Researcher: The target is an ACT domain-containing protein from Alphaproteobacteria: MAAVLISISCPDRPGLIAAITGRLFDLGVNLGDSSFAMLGAGAEFSSVCEVPDSLALDDLQTELAALPELAQARIDARPFELDSAHGALGRITHRVIVSGGDRPGLVARLSEVFGQFNANIVRMDAQRVPEQNLYVTRFSVCLPERAQACLATITNTAGELHLTCHIEEI

The starting nanobody is: QLQLVESGGGLVQAGGSMRLSCAASGSIDLKGAGWHRQAPGKQRELVAAISRRRAYYDDSVKGRFTISRDNTKNTVYLQMNSLKVEDTAVYYCARYTLEGGLVQTYWGQGTQVTVSS

Predicted complex (target, then binder):
Amino acid sequence: MAAVLISISCPDRPGLIAAITGRLFDLGVNLGDSSFAMLGAGAEFSSVCEVPDSLALDDLQTELAALPELAQARIDARPFELDSAHGALGRITHRVIVSGGDRPGLVARLSEVFGQFNANIVRMDAQRVPEQNLYVTRFSVCLPERAQACLATITNTAGELHLTCHIEEI
Amino acid sequence: QLQLVESGGGLVQAGGSMRLSCAASGSIDLKGAGWHRQAPGKQRELVAAISRRRAYYDDSVKGRFTISRDNTKNTVYLQMNSLKVEDTAVYYCARYTLEGGLVQTYWGQGTQVTVSS
């Protein structure tokens, strides 16, 4: 088994995850850390995988390219040259959701606060909801120390911008 | 420049067999192929696909249809057995490249298959 980073971008359509992960399973590929998101009219899938040594990366890409759901896709598979295992900073301790009207630099401001408290942002996404004039930002973070002070600062920052902040301890 | 030449097709009675061919000309490395069909009043649907190592079949044709390739002739075949009236459609060859990670699809002009009862 070898560690591989798979990256796929394509137009969004129903059934993408099922098609991609089903083919990978049939090829003997084990998924590690993965993400999927719709971005505008497109979709992005990324995964750090364990691939059988008997499967060349060119063949892996070709087997994915044969999926009809991946017409017009860009598919990349390359050796993953970092450790596939997390350190302690990969443990998600809190989820923070900030929502309301769009504010320039919101993600940067919140990320700077997490940085001040040595928090690790394990996952982040932001999504426009145009019908409701909303922008929703979600952070999954590792806050091993000073969590209450960090979260108070996040809440105050959101409040100063007239945004709603929801915090969930994991 | 890629050119696709489809052949085969025509009229066959239910229960019969037919073989479609899709030959490609040119020097482009074709990574995979598929056959799609479009019945009157319906959307085009995938029937079968083949890569270097695997074949895929729609559930409606599993066990009856076989896709295969001959790389020396740069040709893909669809063997259709136990044909049903419901298999009546225009069949389109699709050929795939993977250029710099980008999937490109080239289509044939279509071949009529008519299955009579």

Modeller: All structures and binding outcomes here are predictions, with no experiment behind them.

Researcher: Numbering each chain sequentially, the first round changes the binder's R to Y at position 53, L to F at 98 and L to F at 102. Does that strengthen binding?

Modeller: No, predicted binding weakens greatly. Originally, binder R53 rests against target L55 and hydrogen-bonds through its backbone to E63. Binder L98 lies against target Q61 and A65, while L102 only grazes the target. The variant cannot be placed reliably, and no single mutation can be blamed.

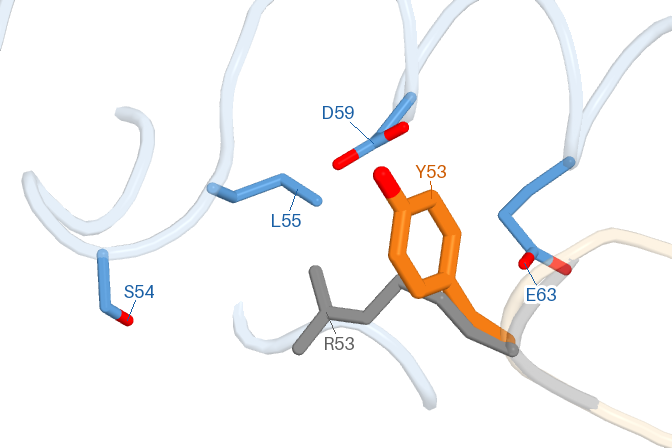
R to Y at position 53, overlaid on the earlier pose, with the old side chain gray, the new one orange and target L55, D59 and E63 blue. The close-ups each come from a single predicted structure, whose polar contacts are dashed; the description keeps to bonds found in a majority of the models.

Researcher: With V to Y at position 103, would the complex be more or less stable?

Modeller: Much less stable, by prediction. In CDR3, V103 nestles against target A65, A73 and I75 and pairs its backbone with that of A73. No dependable pose emerges with tyrosine, whose rigid ring may not fit where helix and strand meet.

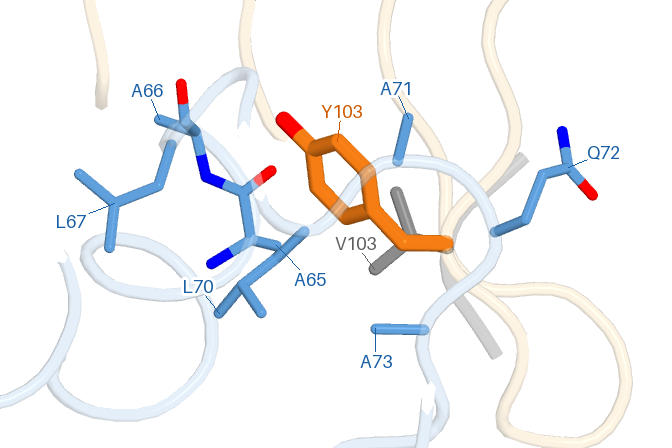
V to Y at position 103, overlaid on the earlier pose, near target A65, L70 and A73.

Researcher: Would R to N at position 54 outcompete the working design?

Modeller: No, it is expected to lose. In CDR2, R54 leans on target D26 and hydrogen-bonds to its backbone. Asparagine may be too short to do the same, though the variant's placement is uncertain.

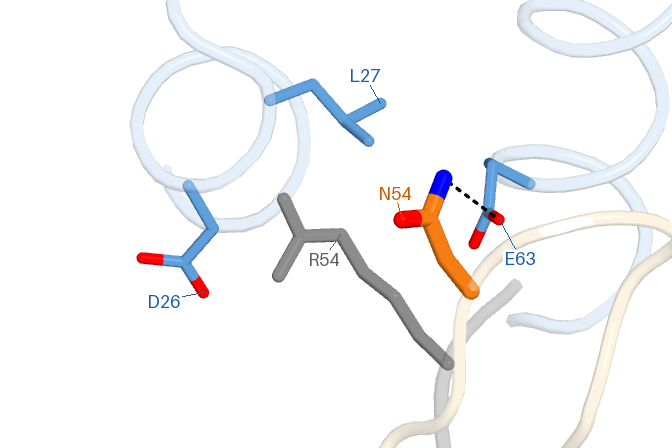
R to N at position 54, with target D26, L27 and E63.

Researcher: Will the target be bound less tightly after G to A at position 101?

Modeller: Yes, less tightly in the model. Binder G101 makes a backbone-to-backbone hydrogen bond with target I75. Glycine's flexibility may help this version of the loop meet the strand, but the alanine variant gives no trustworthy structure to check.

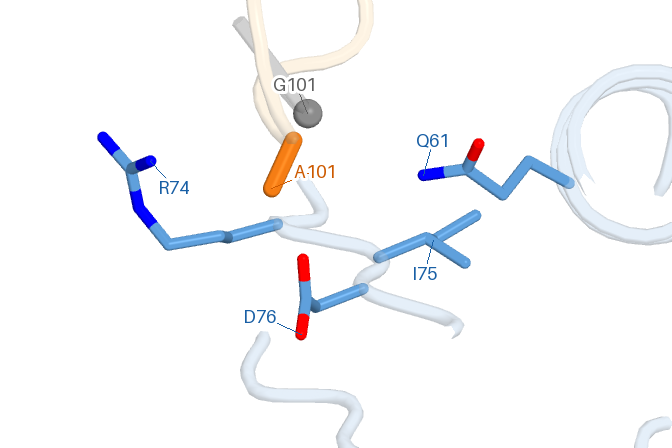
G to A at position 101, with target R74, I75 and D76.

Researcher: Does G to Y at position 101 bring stronger binding?

Modeller: No, predicted binding weakens. The same bond to target I75 is at stake, and the binding mode again becomes unclear. In this sequence, neither a small side chain nor a large one improves on glycine.

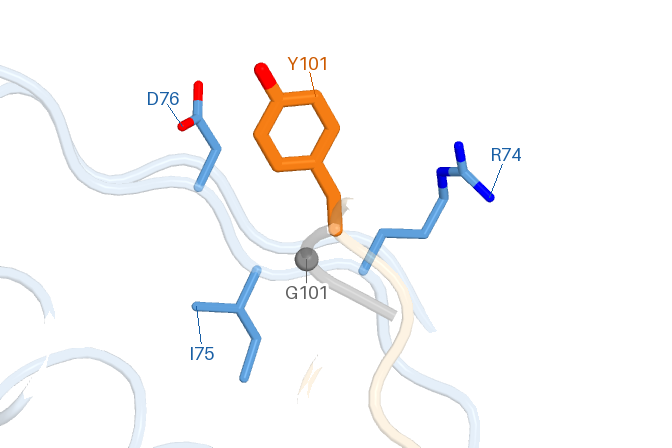
G to Y at position 101, with target R74, I75 and D76.

Researcher: Would A to M at position 49, S to K at 51 and L to V at 102 make the complex more or less stable?

Modeller: Far less stable, as modelled. Binder A49 and L102 only brush the target, whereas S51 sits against target E63 and hydrogen-bonds to it. Lysine might be too long there despite its complementary charge, but with combined mutations and no settled pose, that is a guess.

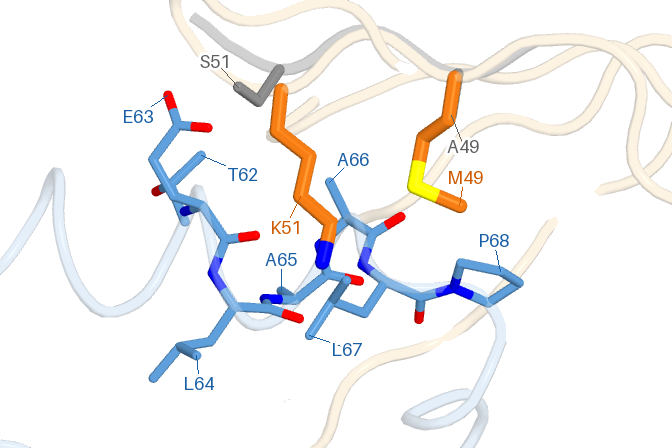
S to K at position 51 and A to M at 49, overlaid on the earlier pose, near target E63, A66 and P68.

Researcher: Would R to S at position 52 beat the working design to the target?

Modeller: No, it is predicted to lose. Binder R52 forms salt bridges with target D58 and D59. The variant's pose is uncertain, but short, neutral serine presumably gives up that attraction to the acidic patch.

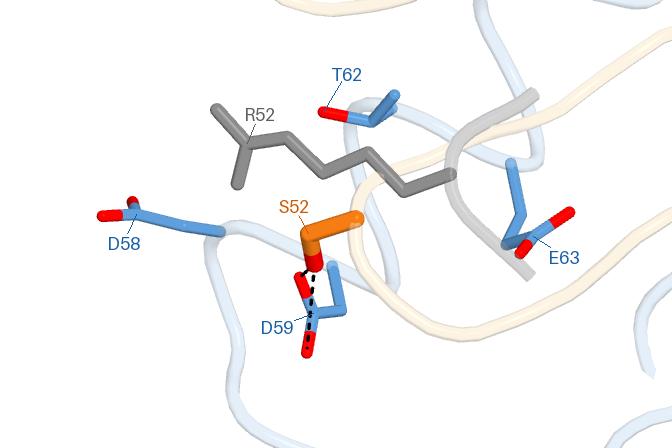
R to S at position 52, with target D58, D59 and T62.

Researcher: Will L to F at position 98, on its own, loosen binding?

Modeller: Yes, computed binding is looser, so the starting sequence remains the working design. Leucine's flexible, branched side chain may fit against target Q61 and A65 better than a flat ring, though the variant has no reliable placement.

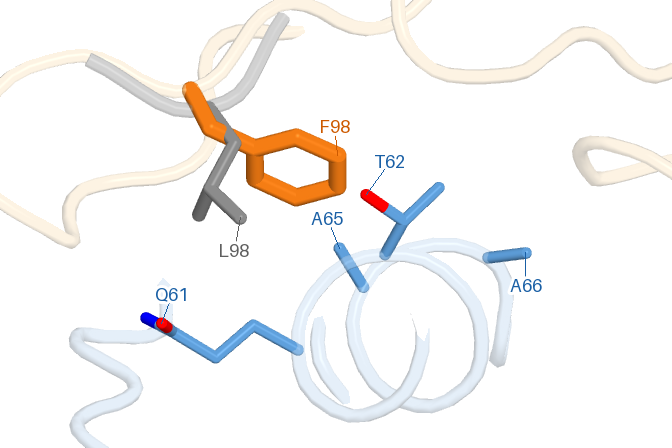
L to F at position 98, overlaid on the earlier pose, near target Q61 and A65.

Researcher: Does R to Y at position 54 strengthen binding?

Modeller: Yes, stronger binding is predicted, and this becomes the working design. Y54 keeps the hydrogen bond to the backbone of target D26 and lies across R23, D26, L27 and E63. Binder R52 also gains a backbone hydrogen bond to target E63. Tyrosine plausibly offers the reach that asparagine lacks, along with a broad surface and no positive charge beside target R23.

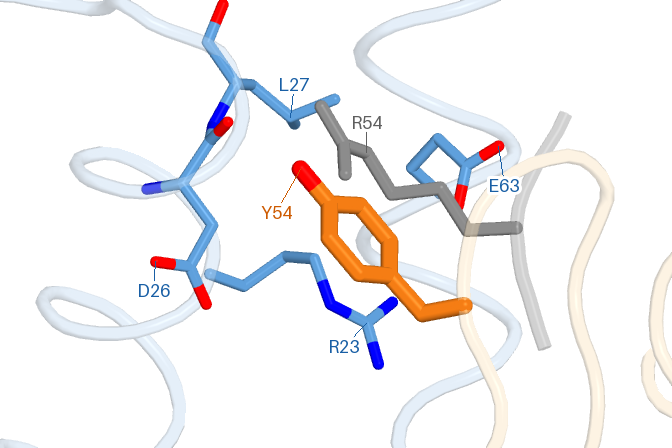
R to Y at position 54, with target R23, D26, L27 and E63.

Researcher: If Y to R at position 56, G to Y at 101 and V to A at 103 went in, would the complex be more or less stable?

Modeller: Much more stable in the prediction, and all three are carried forward. Binder position 56 trades its contact and hydrogen bond with target R23 for a salt bridge with E69. Y101 keeps the backbone bond to target I75 and now rests against I75 and D76. A103 covers less surface than valine but pairs with the backbone of target Q72 as well as A73. Binder A49 and Y96 gain contact with target P68, while L98 loses touch with target I75 and G100 loses its bond to target R74.

Y101 was unfavorable alone, so its value seems to depend on context. The smaller residue at 103 may let the loop accommodate it, but no mutation can take sole credit.

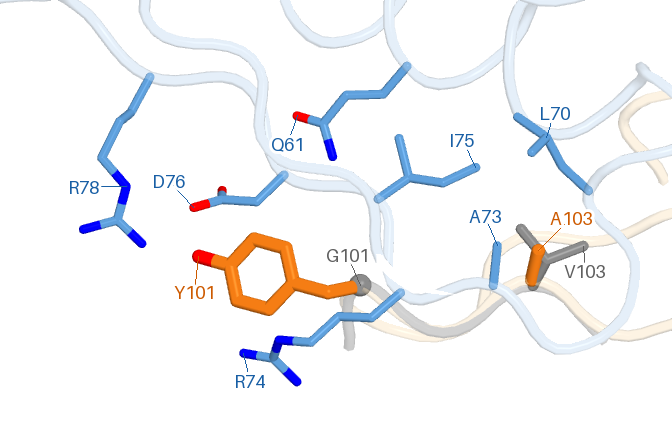
V to A at position 103 and G to Y at 101, with target A73, R74, I75 and D76.

Researcher: Would S to V at position 51 outcompete this working design?

Modeller: No, it is expected to lose heavily. Valine touches target D59, T62 and E63 but has no hydroxyl to bond with E63. The binder appears to shift: its L46 and A49 leave target P68, R52 loses its backbone bond to target E63, and R56 nears the like-charged target R23. A salt bridge gained between binder K31 and target D58 evidently cannot compensate.

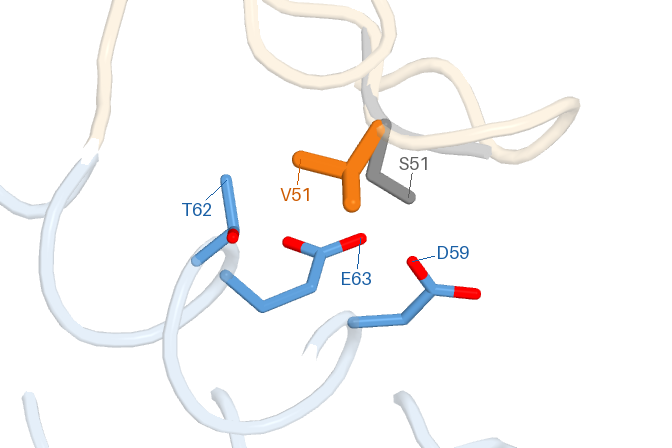
S to V at position 51, with the old binder overlaid on the new pose, near target D59, T62 and E63.

Researcher: Will the target be held less tightly after K to Q at position 31, S to W at 51 and Y to H at 101?

Modeller: Yes, far less tightly, by prediction. Beforehand, binder K31 touches target T62, S51 bonds to target E63, and Y101 covers target I75 and D76. Afterwards there is no credible pose. Losing the serine is a reasonable suspect, but the effects cannot be separated.

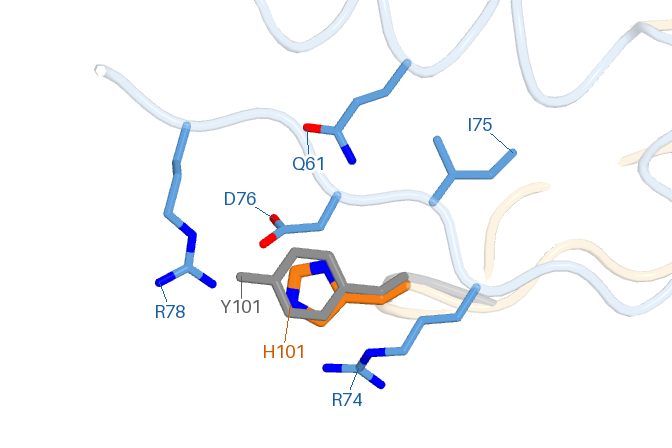
Y to H at position 101, overlaid on the earlier pose, near target I75 and D76.

Researcher: Does A to K at position 103 bring stronger binding?

Modeller: No, predicted binding roughly matches the working design, so alanine stays. Lysine retains the backbone pairing with target A73 and hydrogen-bonds to the backbones of A65, L67 and L70. Binder Y101 gains a bond to target R74, but the pairing with target Q72 goes, as does binder Y96's contact with target P68. Gains and losses may cancel. A flexible chain apparently finds room here that the tyrosine ring earlier did not.

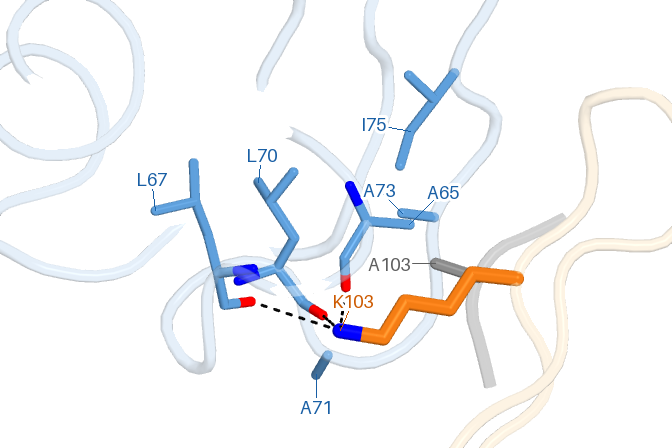
A to K at position 103, with target A65, L67, L70 and A73.

Researcher: Would Y to F at position 96 leave the complex more or less stable?

Modeller: Far less stable in the model. Binder Y96 lies against target A66 and P68, and the variant cannot be positioned with confidence. Only a hydroxyl is removed, and those contacts do not explain why it matters so much.

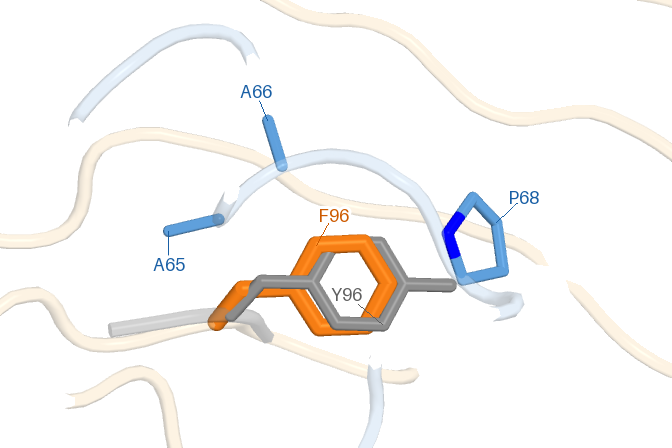
Y to F at position 96, overlaid on the earlier pose, near target A66 and P68.

Researcher: Would a variant with S to E at position 51, R to Y at 52 and Y to W at 101 outcompete the working design?

Modeller: No, it is predicted to lose by a wide margin. Binder S51 and the R52 backbone both bond to target E63, while Y101 pairs with target I75. Glutamate could repel target E63, though the pose is unresolved and either aromatic mutation might contribute.

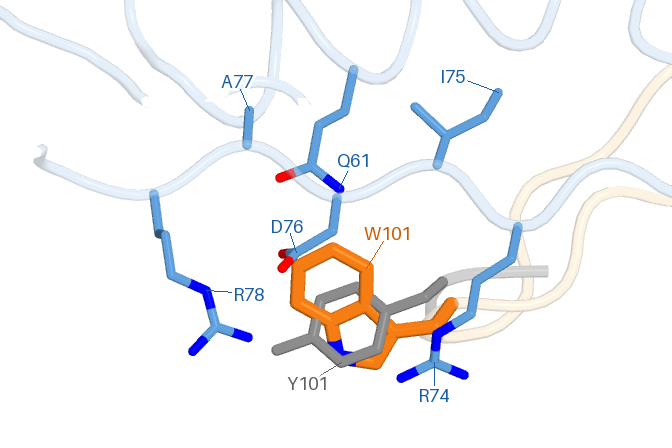
Y to W at position 101, overlaid on the earlier pose, near target I75, D76 and R78.

Researcher: Will the target be bound less tightly after L to D at position 30?

Modeller: No, more tightly as computed, and D30 joins the working design. Neither residue at this CDR1 position keeps in contact with the target. Elsewhere, binder Y54 settles against target E63, and R56 approaches the like-charged target R23. An indirect effect on loop shape or charge is possible, but the contacts give no clear explanation.

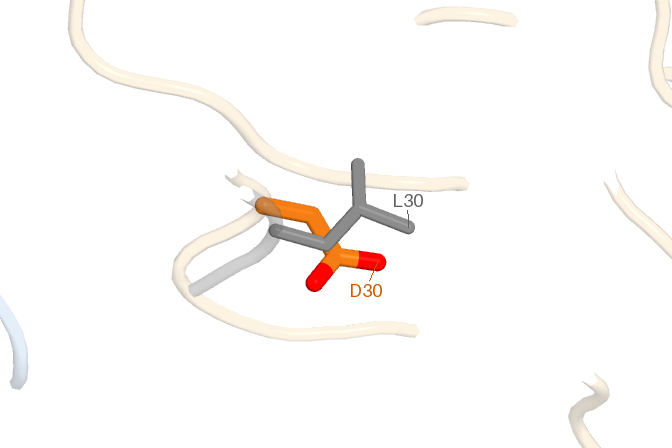
L to D at position 30, with no target residue near enough to draw.

Researcher: Does A to P at position 103 strengthen binding?

Modeller: No, predicted binding weakens sharply. A103 pairs with the backbones of target Q72 and A73. Proline lacks an amide hydrogen and constrains the chain, so it probably disrupts that pairing, although no reliable structure shows it.

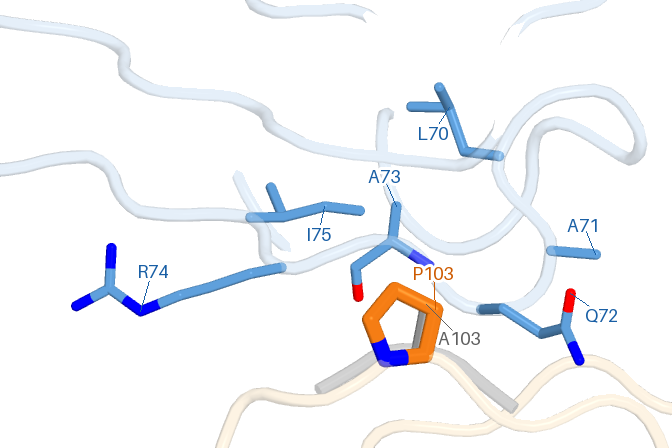
A to P at position 103, overlaid on the earlier pose, near target Q72 and A73.

Researcher: With L to F at position 102, would the complex be more or less stable?

Modeller: About equally stable in the prediction, so leucine stays. Both side chains rest against target R74, suggesting that the ring adds little.

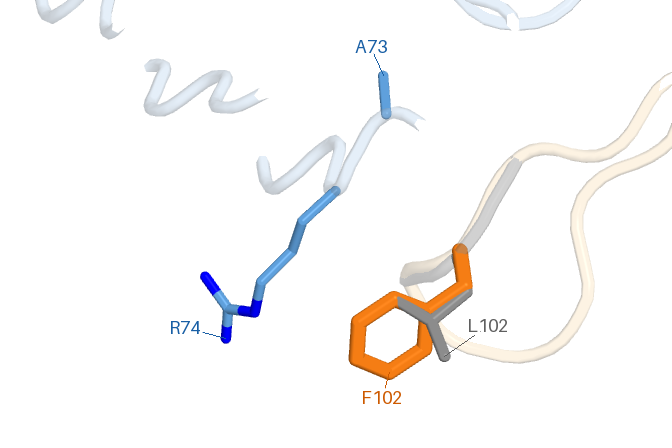
L to F at position 102, with target A73 and R74.

Researcher: Which design comes out best overall?

Modeller: The one carrying D30, Y54, R56, Y101 and A103, with a confidently modelled interface and far better predicted binding than the start: QLQLVESGGGLVQAGGSMRLSCAASGSIDDKGAGWHRQAPGKQRELVAAISRRYARYDDSVKGRFTISRDNTKNTVYLQMNSLKVEDTAVYYCARYTLEGYLAQTYWGQGTQVTVSS

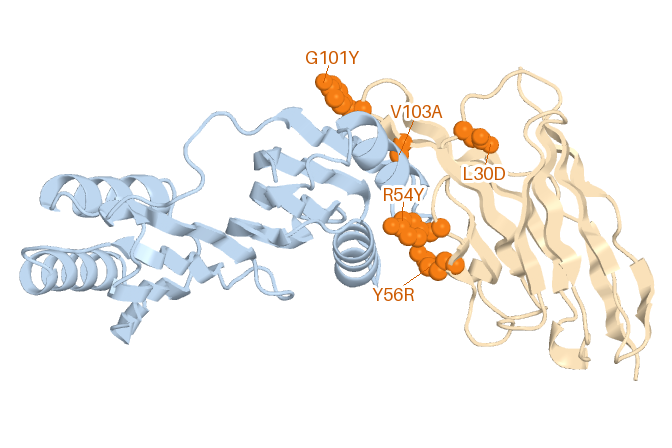
The whole final complex, with the target pale blue, the binder pale orange and side chains that differ from the start as orange spheres.

Researcher: What does this target want from a binder?

Modeller: In CDR2, the predictions favor hydrogen bonds to target E63 from a small serine at 51 and the backbones of 52 and 53. They favor tyrosine at 54 across target R23, D26 and L27, and the best design has arginines at 53 and 56 facing target D59 and E69.

In CDR3, they favor backbone pairing from 101 and 103 to the target strand at Q72, A73 and I75, with Y101 supported only alongside its accompanying mutations. Alanine or lysine serves at 103, and leucine or phenylalanine at 102. Tyrosine is preferred at 96, covering target P68 with binder L46 and A49, as is leucine at 98 against target Q61 and A65. Away from the interface, aspartate is favored over leucine at 30.

The predictions argue against replacing the binder's S51, shortening 52 or 54, putting phenylalanine at 96 or 98, and placing tyrosine or proline at 103.